Fitting an antibody Fv to a helical site on a bacterial HDOD domain-containing protein

How do you cover exposed hydrophobic side chains when they sit among acids and bases that are costly to take out of water? That was the problem at this mostly helical site on a bacterial HDOD domain-containing protein. Nothing here was measured experimentally; all structures and binding effects were computational predictions.

Target sequence: MSPLAKRPPSRPATRSAGEATPVAAPSLRFHHSVALRKETLAVLETIEAAKDPLPDREALADVVAKLIDSGVDYYFLRALRLAKVGFVVEQSAHLAAAGAVRVLASVTRNILLRMDRAQLRTVCGHIRHLMD

Starting Fv: VH: QVQLKQSGPGLVQPGGSLSITCTVSGFSLTSNDIHWVRQSPGKGLEWLGVIVKDGKTYYNTPFTSRLSINKDNSKSQVFFKMNSLQSNDTAIYYCARAIEGSSTPMAYWGQGTLVTVSA VL: DIQMTQSPVILSVSPGERVSFSCRASQSIILDLHWYQQRTNGSPRLLIKYADELESGIPSRFSGSGSGTDFTLSINSVESEDIADYYCQQGLGLPLTFGAGTKLELK

Predicted starting complex, target first:
């Protein structure tokens, strides 16, 4: 009856009723050093390959702390340098950033060191996805 | 091209005063900060202070009572003055400017001024 | 004050060898760490800024890494012109502070 019934066939549903591919979520660019990327991927590979990854939680905590440093510099301190906010404002921002990094790194380390195997593998998968 | 040229070497008696002029070219003192750093066998490289582009000064704590940094923007000159010198103040004194777009990585240095305090 | 500790005091290497210089901060400086070379009778020369950013005109055999409290300068194949003293400097907090330096010499 309806001419609209001659539309192309629907594709298999992957999620929603429309069978549409989900729209990609917005993201922020995060640039980090080649050395930090290499170190992070090596730790992830070690954990992913290990039968028991629990001993590797320390190494993961160490690279996550470095990623926090890199992110605070990239998203906050570098922006202030580019804006040329001046010596006094920059030094005040340094004090704030140092305090924030110390708290984030400490809390994150404590959380990672308490994770079980499943939680650890889930977090490593997420970090790997963010590195793409 | 960016240059920082310092006045020549000094011989200072104990208790005397040191004055060094840093004459800059290739940039404006109204847009740039000038740091002072000294180098001695005993303490290595030691940051002494900075005069920022707006004229404010910040000194390393041990020097606050005897160090004065001033400038003349129109002459492109920065003036370093330190009083009450003793033998452990013998060092090479540098003026320095940070790289463009940053405040603390020192890309441009004066040639240094050797200051000797006779014991 | 943020104390900067460099090790070793002296590095003795043969030409073409890889060498690494260590710098530690007494508290986190995030990435605010700069490396300098100083040849005999010369002023300090900026090599690397913000831990890993190679300064213009510096040979690519120089590289830097680290964050927080532990930092490394590397030369992947030492040349005779690299004979110098090497200093790290933190820029995060006042007073700005330098390490005591590492002397690079050839065997």

Numbering is sequential along each chain. Binder residues carry HC (heavy chain) or LC (light chain), and unprefixed residues are the target's.

In the starting model, CDR-H2, CDR-H3 and CDR-L3 surrounded Phe87, while the light chain hydrogen-bonded to His94 and Asp69. Salt bridges joined HC Glu100 to Lys84 and LC Glu53 to Arg78. Each step was made on, and compared with, the best design so far, called the baseline.

1. The LC Ile30→Lys/LC Leu94→Ile change sharply decreased predicted affinity. LC Ile30 in CDR-L1 had rested against Asp69, Ala97 and Val101, and LC Leu94 in CDR-L3 against Phe87 and Gln91. The variant could not be placed reliably. A charge on the alanine and valine patch may have been costly, even with an aspartate nearby, but the lysine was not tested alone.

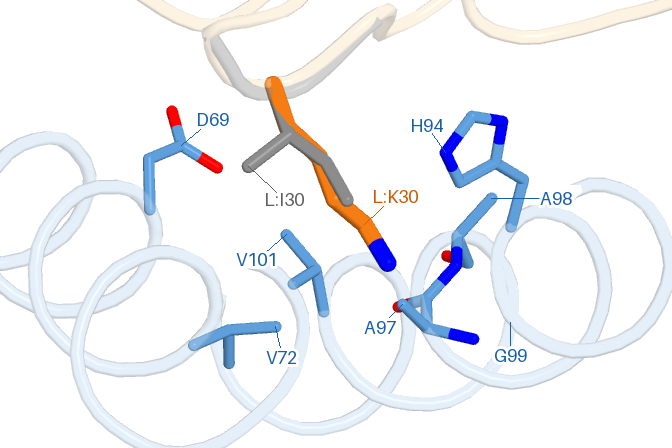
LC Ile30→Lys overlaid on the earlier pose, with the old side chain gray, the new one orange and target residues, including Asp69, Ala97 and Val101, blue. These views use one predicted model apiece and draw its polar contacts as dashes; the description keeps to bonds found in a majority of the models.

2. The predicted effect of HC Ser103→Asp/LC Gly91→Ser on binding was strongly negative. HC Ser103 in CDR-H3 had touched Phe87 and hydrogen-bonded to Glu90, while the LC Gly91 backbone in CDR-L3 had bonded to His94. No dependable complex emerged. Repulsion between the new aspartate and Glu90 was a plausible cause.

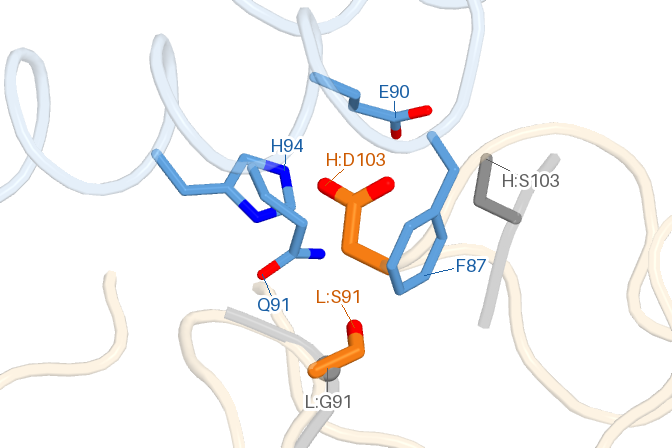
HC Ser103→Asp/LC Gly91→Ser overlaid on the earlier pose, with Phe87, Glu90, Gln91 and His94.

3. Checked in silico, HC Gly101→Leu/LC Leu31→Arg looked like a downgrade. HC Gly101 in CDR-H3 had only grazed Arg81, whereas the leucine lay against Lys84. In CDR-L1, the arginine kept its predecessor's contact with Asp73 and added Asp69 and Ser70, though without a salt bridge. The added contacts did not explain the decline.

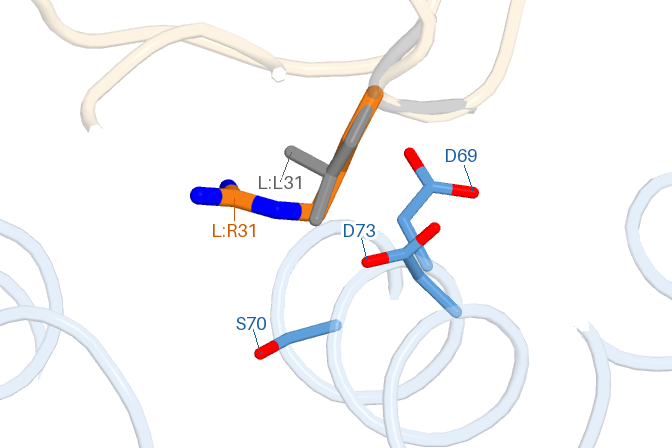
LC Leu31→Arg beside target Asp69, Ser70 and Asp73.

4. The LC Gly91→His/LC Leu94→Phe change decreased modelled affinity. The new histidine met His94 through packing in place of glycine's backbone hydrogen bond, and the phenylalanine still touched Phe87 and Gln91. Elsewhere, LC Leu92 lost its backbone bond to His94, the Lys84 salt bridge opened, and LC Asp32 came close to the like-charged Asp73. Fitting both rings into CDR-L3 may have disturbed these polar pairings.

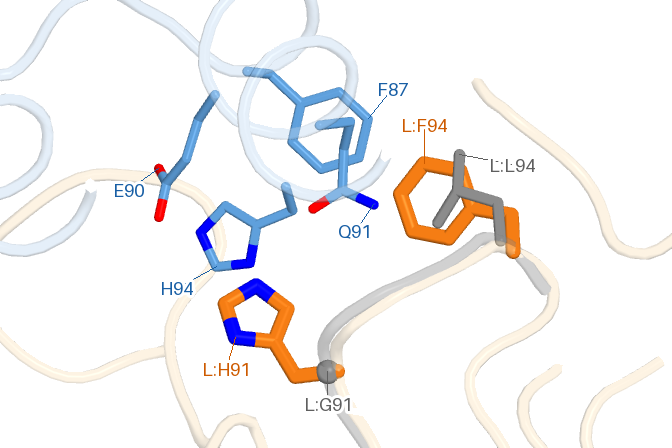
LC Gly91→His/LC Leu94→Phe with target Phe87, Glu90, Gln91 and His94.

5. The computed effect of HC Val50→Trp/HC Tyr58→Gly was strongly negative. Both CDR-H2 residues had contacted Phe87, and the tyrosine also covered Val88. With no trustworthy binding geometry, the new contacts were unknown. Tryptophan may have crowded the space for Phe87 while glycine removed one of its walls.

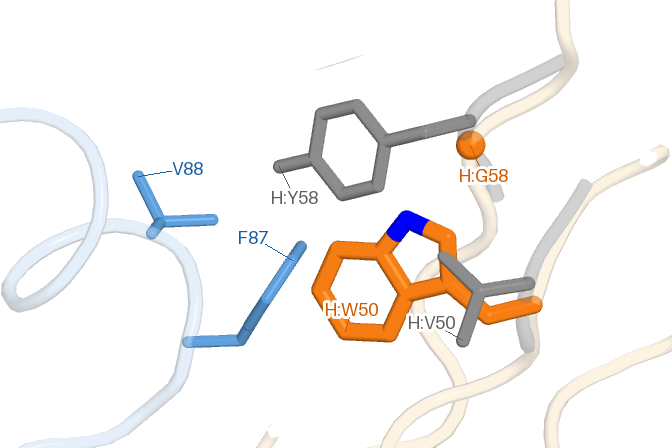
HC Val50→Trp/HC Tyr58→Gly with target Phe87 and Val88.

6. In silico, HC Val52→Leu/HC Ser103→Thr looked like an upgrade, and it became the baseline. The CDR-H2 leucine stayed on Phe87. Threonine kept serine's Phe87 contact and Glu90 hydrogen bond while also reaching Gly86, and the LC Gly91 backbone gained a bond to Gln91. A little more carbon around Phe87, with the hydroxyl preserved, probably improved the fit, although neither mutation could be credited separately.

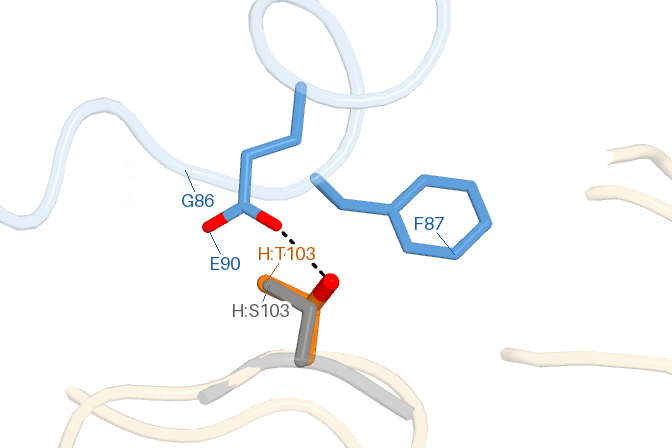
HC Ser103→Thr beside target Gly86, Phe87 and Glu90.

7. The HC Thr103→Val/LC Leu31→Asn change greatly decreased predicted affinity and left no reliable pose. Valine has roughly threonine's shape but lacks the hydroxyl suited to bonding with Glu90. Asparagine meanwhile replaced the leucine that had leaned on Asp73. The missing hydroxyl was a reasonable suspect, but either mutation could have been responsible.

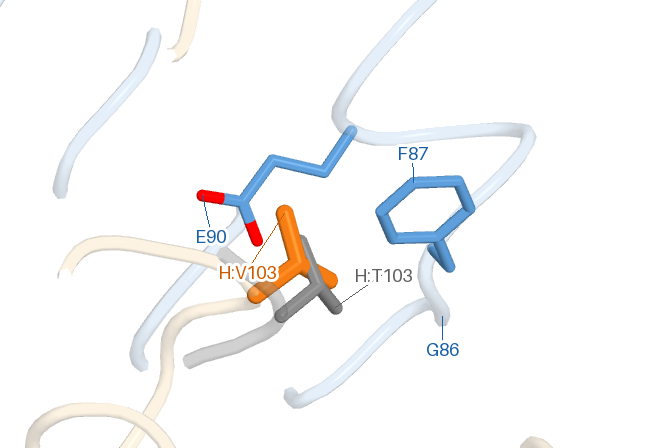
HC Thr103→Val beside target Gly86, Phe87 and Glu90.

8. The predicted effect of HC Ser102→Phe/LC Leu94→Ile was about neutral, so neither was kept. In CDR-H3, phenylalanine settled against Arg81, which serine had hardly reached. Isoleucine retained Phe87 and Gln91 and added a backbone bond to the latter. HC His35 and HC Thr104 also met Phe87, but the salt bridges to Lys84 and Arg78 disappeared, perhaps cancelling the gains. Tolerance of this isoleucine pointed toward the lysine as the trouble in step 1.

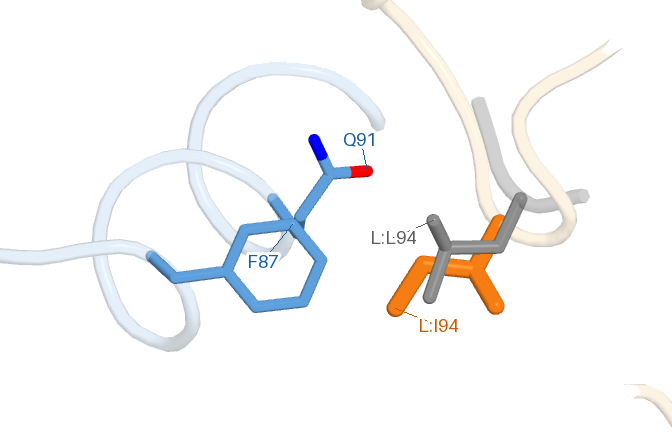
LC Leu94→Ile with target Phe87 and Gln91.

9. Once modelled, HC Val50→Ile/LC Leu31→Pro looked like a severe downgrade. The original residues had touched Phe87 and Asp73, respectively, and the variant found no convincing placement. Proline restricts the backbone and could have distorted CDR-L1, or isoleucine could have been too large beside Phe87.

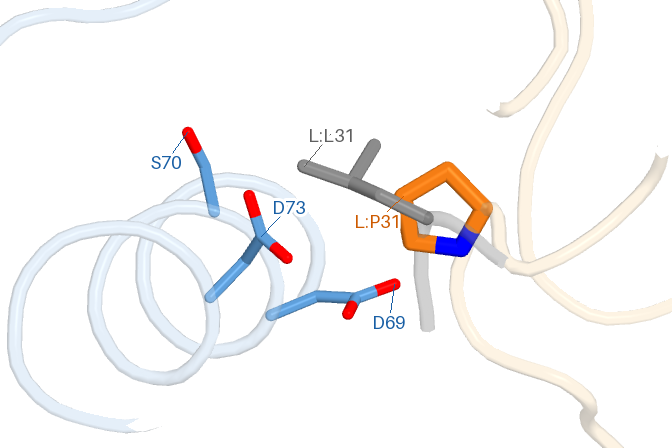
LC Leu31→Pro near target Asp69, Ser70 and Asp73.

10. The HC Thr103→Arg/LC Leu92→Thr change lowered computed affinity. Arginine left Gly86, kept Phe87, formed a salt bridge with Glu90 and hydrogen-bonded to Gln91 and His94. In CDR-L3, the new threonine touched His94 and Leu95, but its backbone bond switched from His94 to Gln91. LC Gly91 also lost its His94 bond, and LC Ile30 left Val101. Those losses may have outweighed an attractive charge pair.

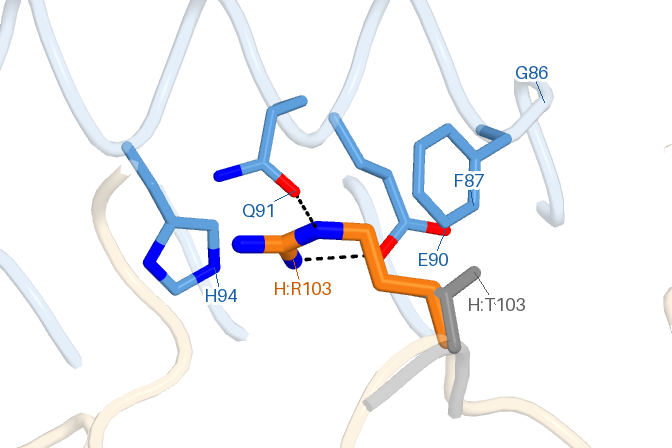
HC Thr103→Arg among target Gly86, Phe87, Glu90, Gln91 and His94.

11. The predicted effect of HC Tyr58→Phe/LC Asp32→Gln was positive, and both joined the baseline. The tyrosine had by then been contacting only Val88, whereas phenylalanine covered Phe87 too. In CDR-L1, glutamine lay against His94 in place of aspartate's hydrogen bond. The Gly86 contact and Gln91 bond from step 6 were lost. A less polar ring by Phe87, removal of an acid near Asp73, or both could have accounted for the gain.

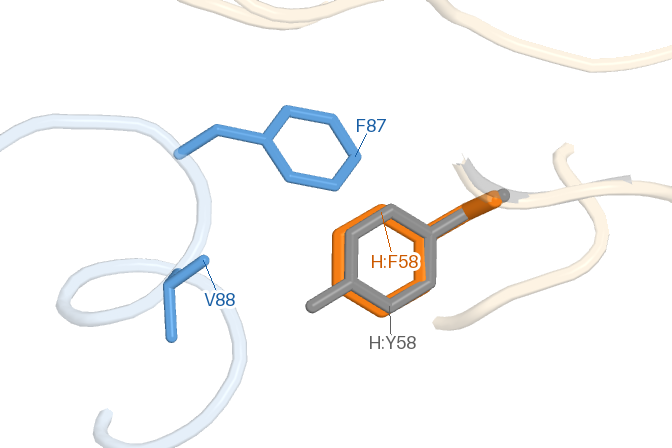
HC Tyr58→Phe with target Phe87 and Val88.

12. Checked in silico, LC Gly91→Ser/LC Leu96→Phe looked like a wash, and the baseline stood. Serine preserved the backbone bond to His94. LC Leu96 in CDR-L3 had made no consistent contact, while phenylalanine reached Phe87 and Gln91. HC Thr103 traded packing against Glu90 for Gly86, and the Lys84 salt bridge was lost. Serine's acceptability here cast more suspicion on the aspartate in step 2.

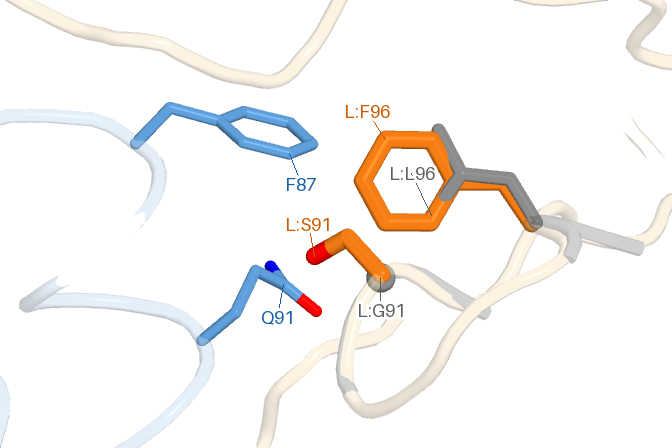
LC Gly91→Ser/LC Leu96→Phe with target Phe87 and Gln91.

13. The HC Leu52→Gly/LC Gln32→Lys change sharply reduced expected affinity. Glycine gave up nearly all of leucine's contact with Phe87, and lysine left His94 for a salt bridge with Asp69. The Fv shifted, bringing HC Asp33 and HC His35 onto Phe87 and taking HC Phe58 off it. The Lys84 salt bridge and Glu90 hydrogen bond also broke, so the new charge pair apparently could not repay the wider disruption.

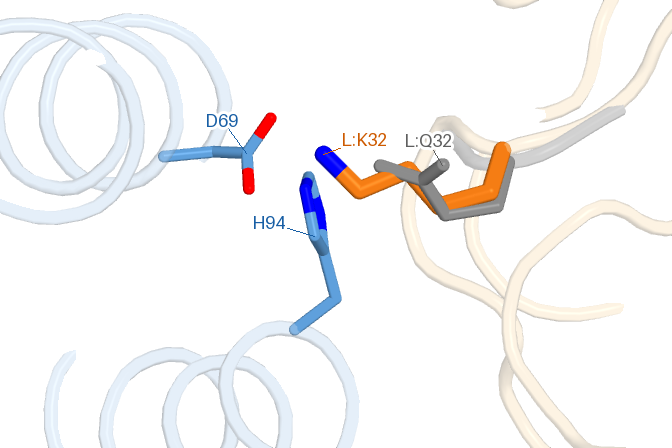
LC Gln32→Lys with target Asp69 and His94, the old binder overlaid on the new pose.

14. The modelled effect of LC Ile30→Thr/LC Gln32→Ser on binding was negative. Threonine kept Asp69 but exchanged Ala97 and Val101 for Ala98, while serine hydrogen-bonded to His94 where glutamine had packed. Despite new contacts elsewhere, HC Val50 and HC Phe58 came off Phe87, and LC Gly91 lost its His94 bond. The smaller CDR-L1 side chains may have seated the Fv in a way that sacrificed hydrophobic cover.

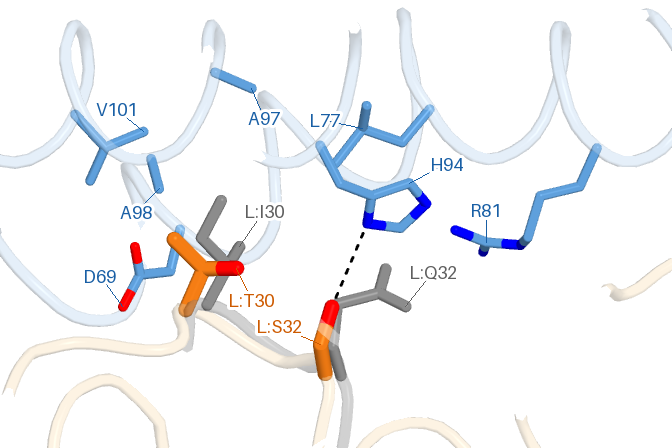
LC Ile30→Thr/LC Gln32→Ser with target residues including Asp69, His94, Ala97, Ala98 and Val101.

15. In silico, HC Lys56→Gln/LC Leu96→Phe came out about even and was not carried forward. The CDR-H2 lysine had had no stable partner, and glutamine merely brushed Val88. Phenylalanine again reached Phe87 and Gln91, but LC Leu94 lost Gln91. As in step 12, the extra ring may have redistributed contacts more than it improved the fit.

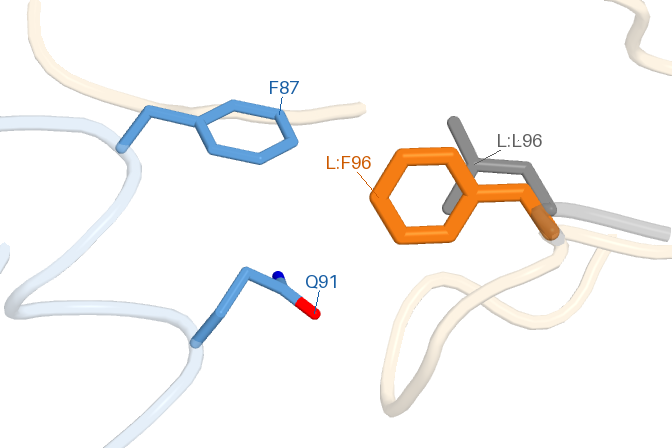
LC Leu96→Phe with target Phe87 and Gln91.

16. The HC Leu52→Tyr/LC Leu92→His change greatly decreased predicted affinity. Tyrosine still touched Phe87, and histidine kept both the packing and the backbone bond with His94. However, HC Val50 lost Phe87 and LC Ile30 lost Val101. The rings may have held their neighbours away from the target, though the contacts hardly explained so large a drop.

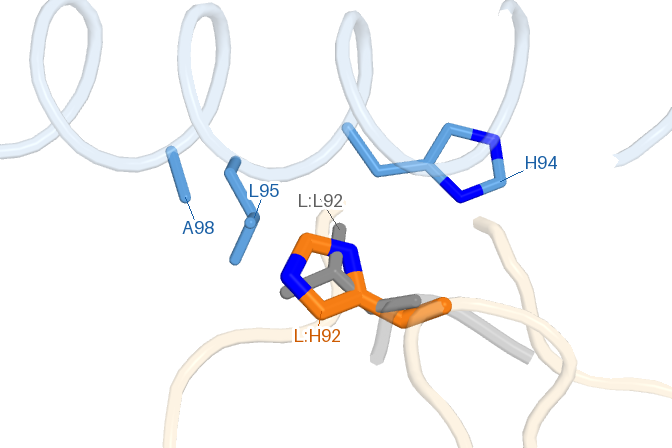
LC Leu92→His beside target His94, Leu95 and Ala98.

17. The computed effect of LC Gly93→Tyr/LC Leu94→Asp was strongly negative. In CDR-L3, the glycine had just skimmed Gln91, and the leucine had covered Phe87 and Gln91. The variant's position on the target was uncertain. A carboxylate beside Phe87 would be costly to desolvate, and replacing glycine may also have strained the loop.

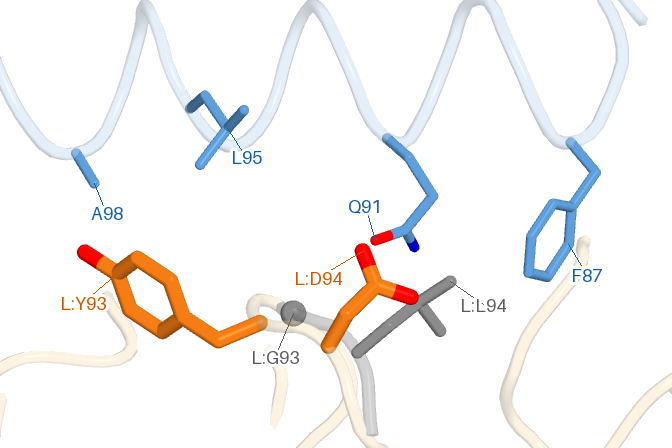
LC Gly93→Tyr/LC Leu94→Asp overlaid on the earlier pose, with Phe87, Gln91, Leu95 and Ala98.

The best design was the baseline from step 11, carrying HC Val52→Leu/HC Tyr58→Phe/HC Ser103→Thr/LC Asp32→Gln. It was predicted to be far better than the start, and its interface was modelled with confidence.

Final Fv: VH: QVQLKQSGPGLVQPGGSLSITCTVSGFSLTSNDIHWVRQSPGKGLEWLGVILKDGKTFYNTPFTSRLSINKDNSKSQVFFKMNSLQSNDTAIYYCARAIEGSTTPMAYWGQGTLVTVSA VL: DIQMTQSPVILSVSPGERVSFSCRASQSIILQLHWYQQRTNGSPRLLIKYADELESGIPSRFSGSGSGTDFTLSINSVESEDIADYYCQQGLGLPLTFGAGTKLELK

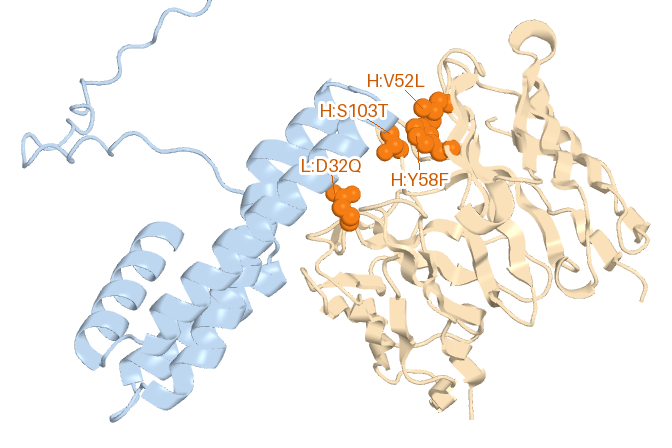
The whole final complex, with the target pale blue, the binder pale orange and side chains that differ from the start as orange spheres.

For this target, the predictions favored a close hydrophobic fit around Phe87 and Val88, built from HC Val50, HC Leu52, HC Phe58 and LC Leu94, where isoleucine also appeared acceptable. Beside that cluster, they favored a small hydroxyl-bearing residue, HC Thr103, which could touch Phe87 while bonding to Glu90.

Along the light chain, the preferred arrangement placed hydrophobic LC Ile30 over Ala97 and Val101, LC Leu31 against Asp73 and neutral LC Gln32 against His94, which also bonded to the backbones of LC Gly91 and LC Leu92. Framework residues LC Ser67 and LC Gly68 bonded to Asp69, LC Tyr50 lay on Arg81, and HC Glu100 and LC Glu53 paired with Lys84 and Arg78, although these supporting positions were never varied.

The predictions disfavored variants that put glycine, tryptophan or a charge into the core Phe87 cluster, removed the hydroxyl at HC 103, or brought lysine or arginine into CDR-L1. Because mutations came in pairs, each of these warnings remained an inference. Modest changes that preserved the Phe87 cover and the backbone bonds to His94 fared best, while extra contacts and new salt bridges did not ensure better predicted binding.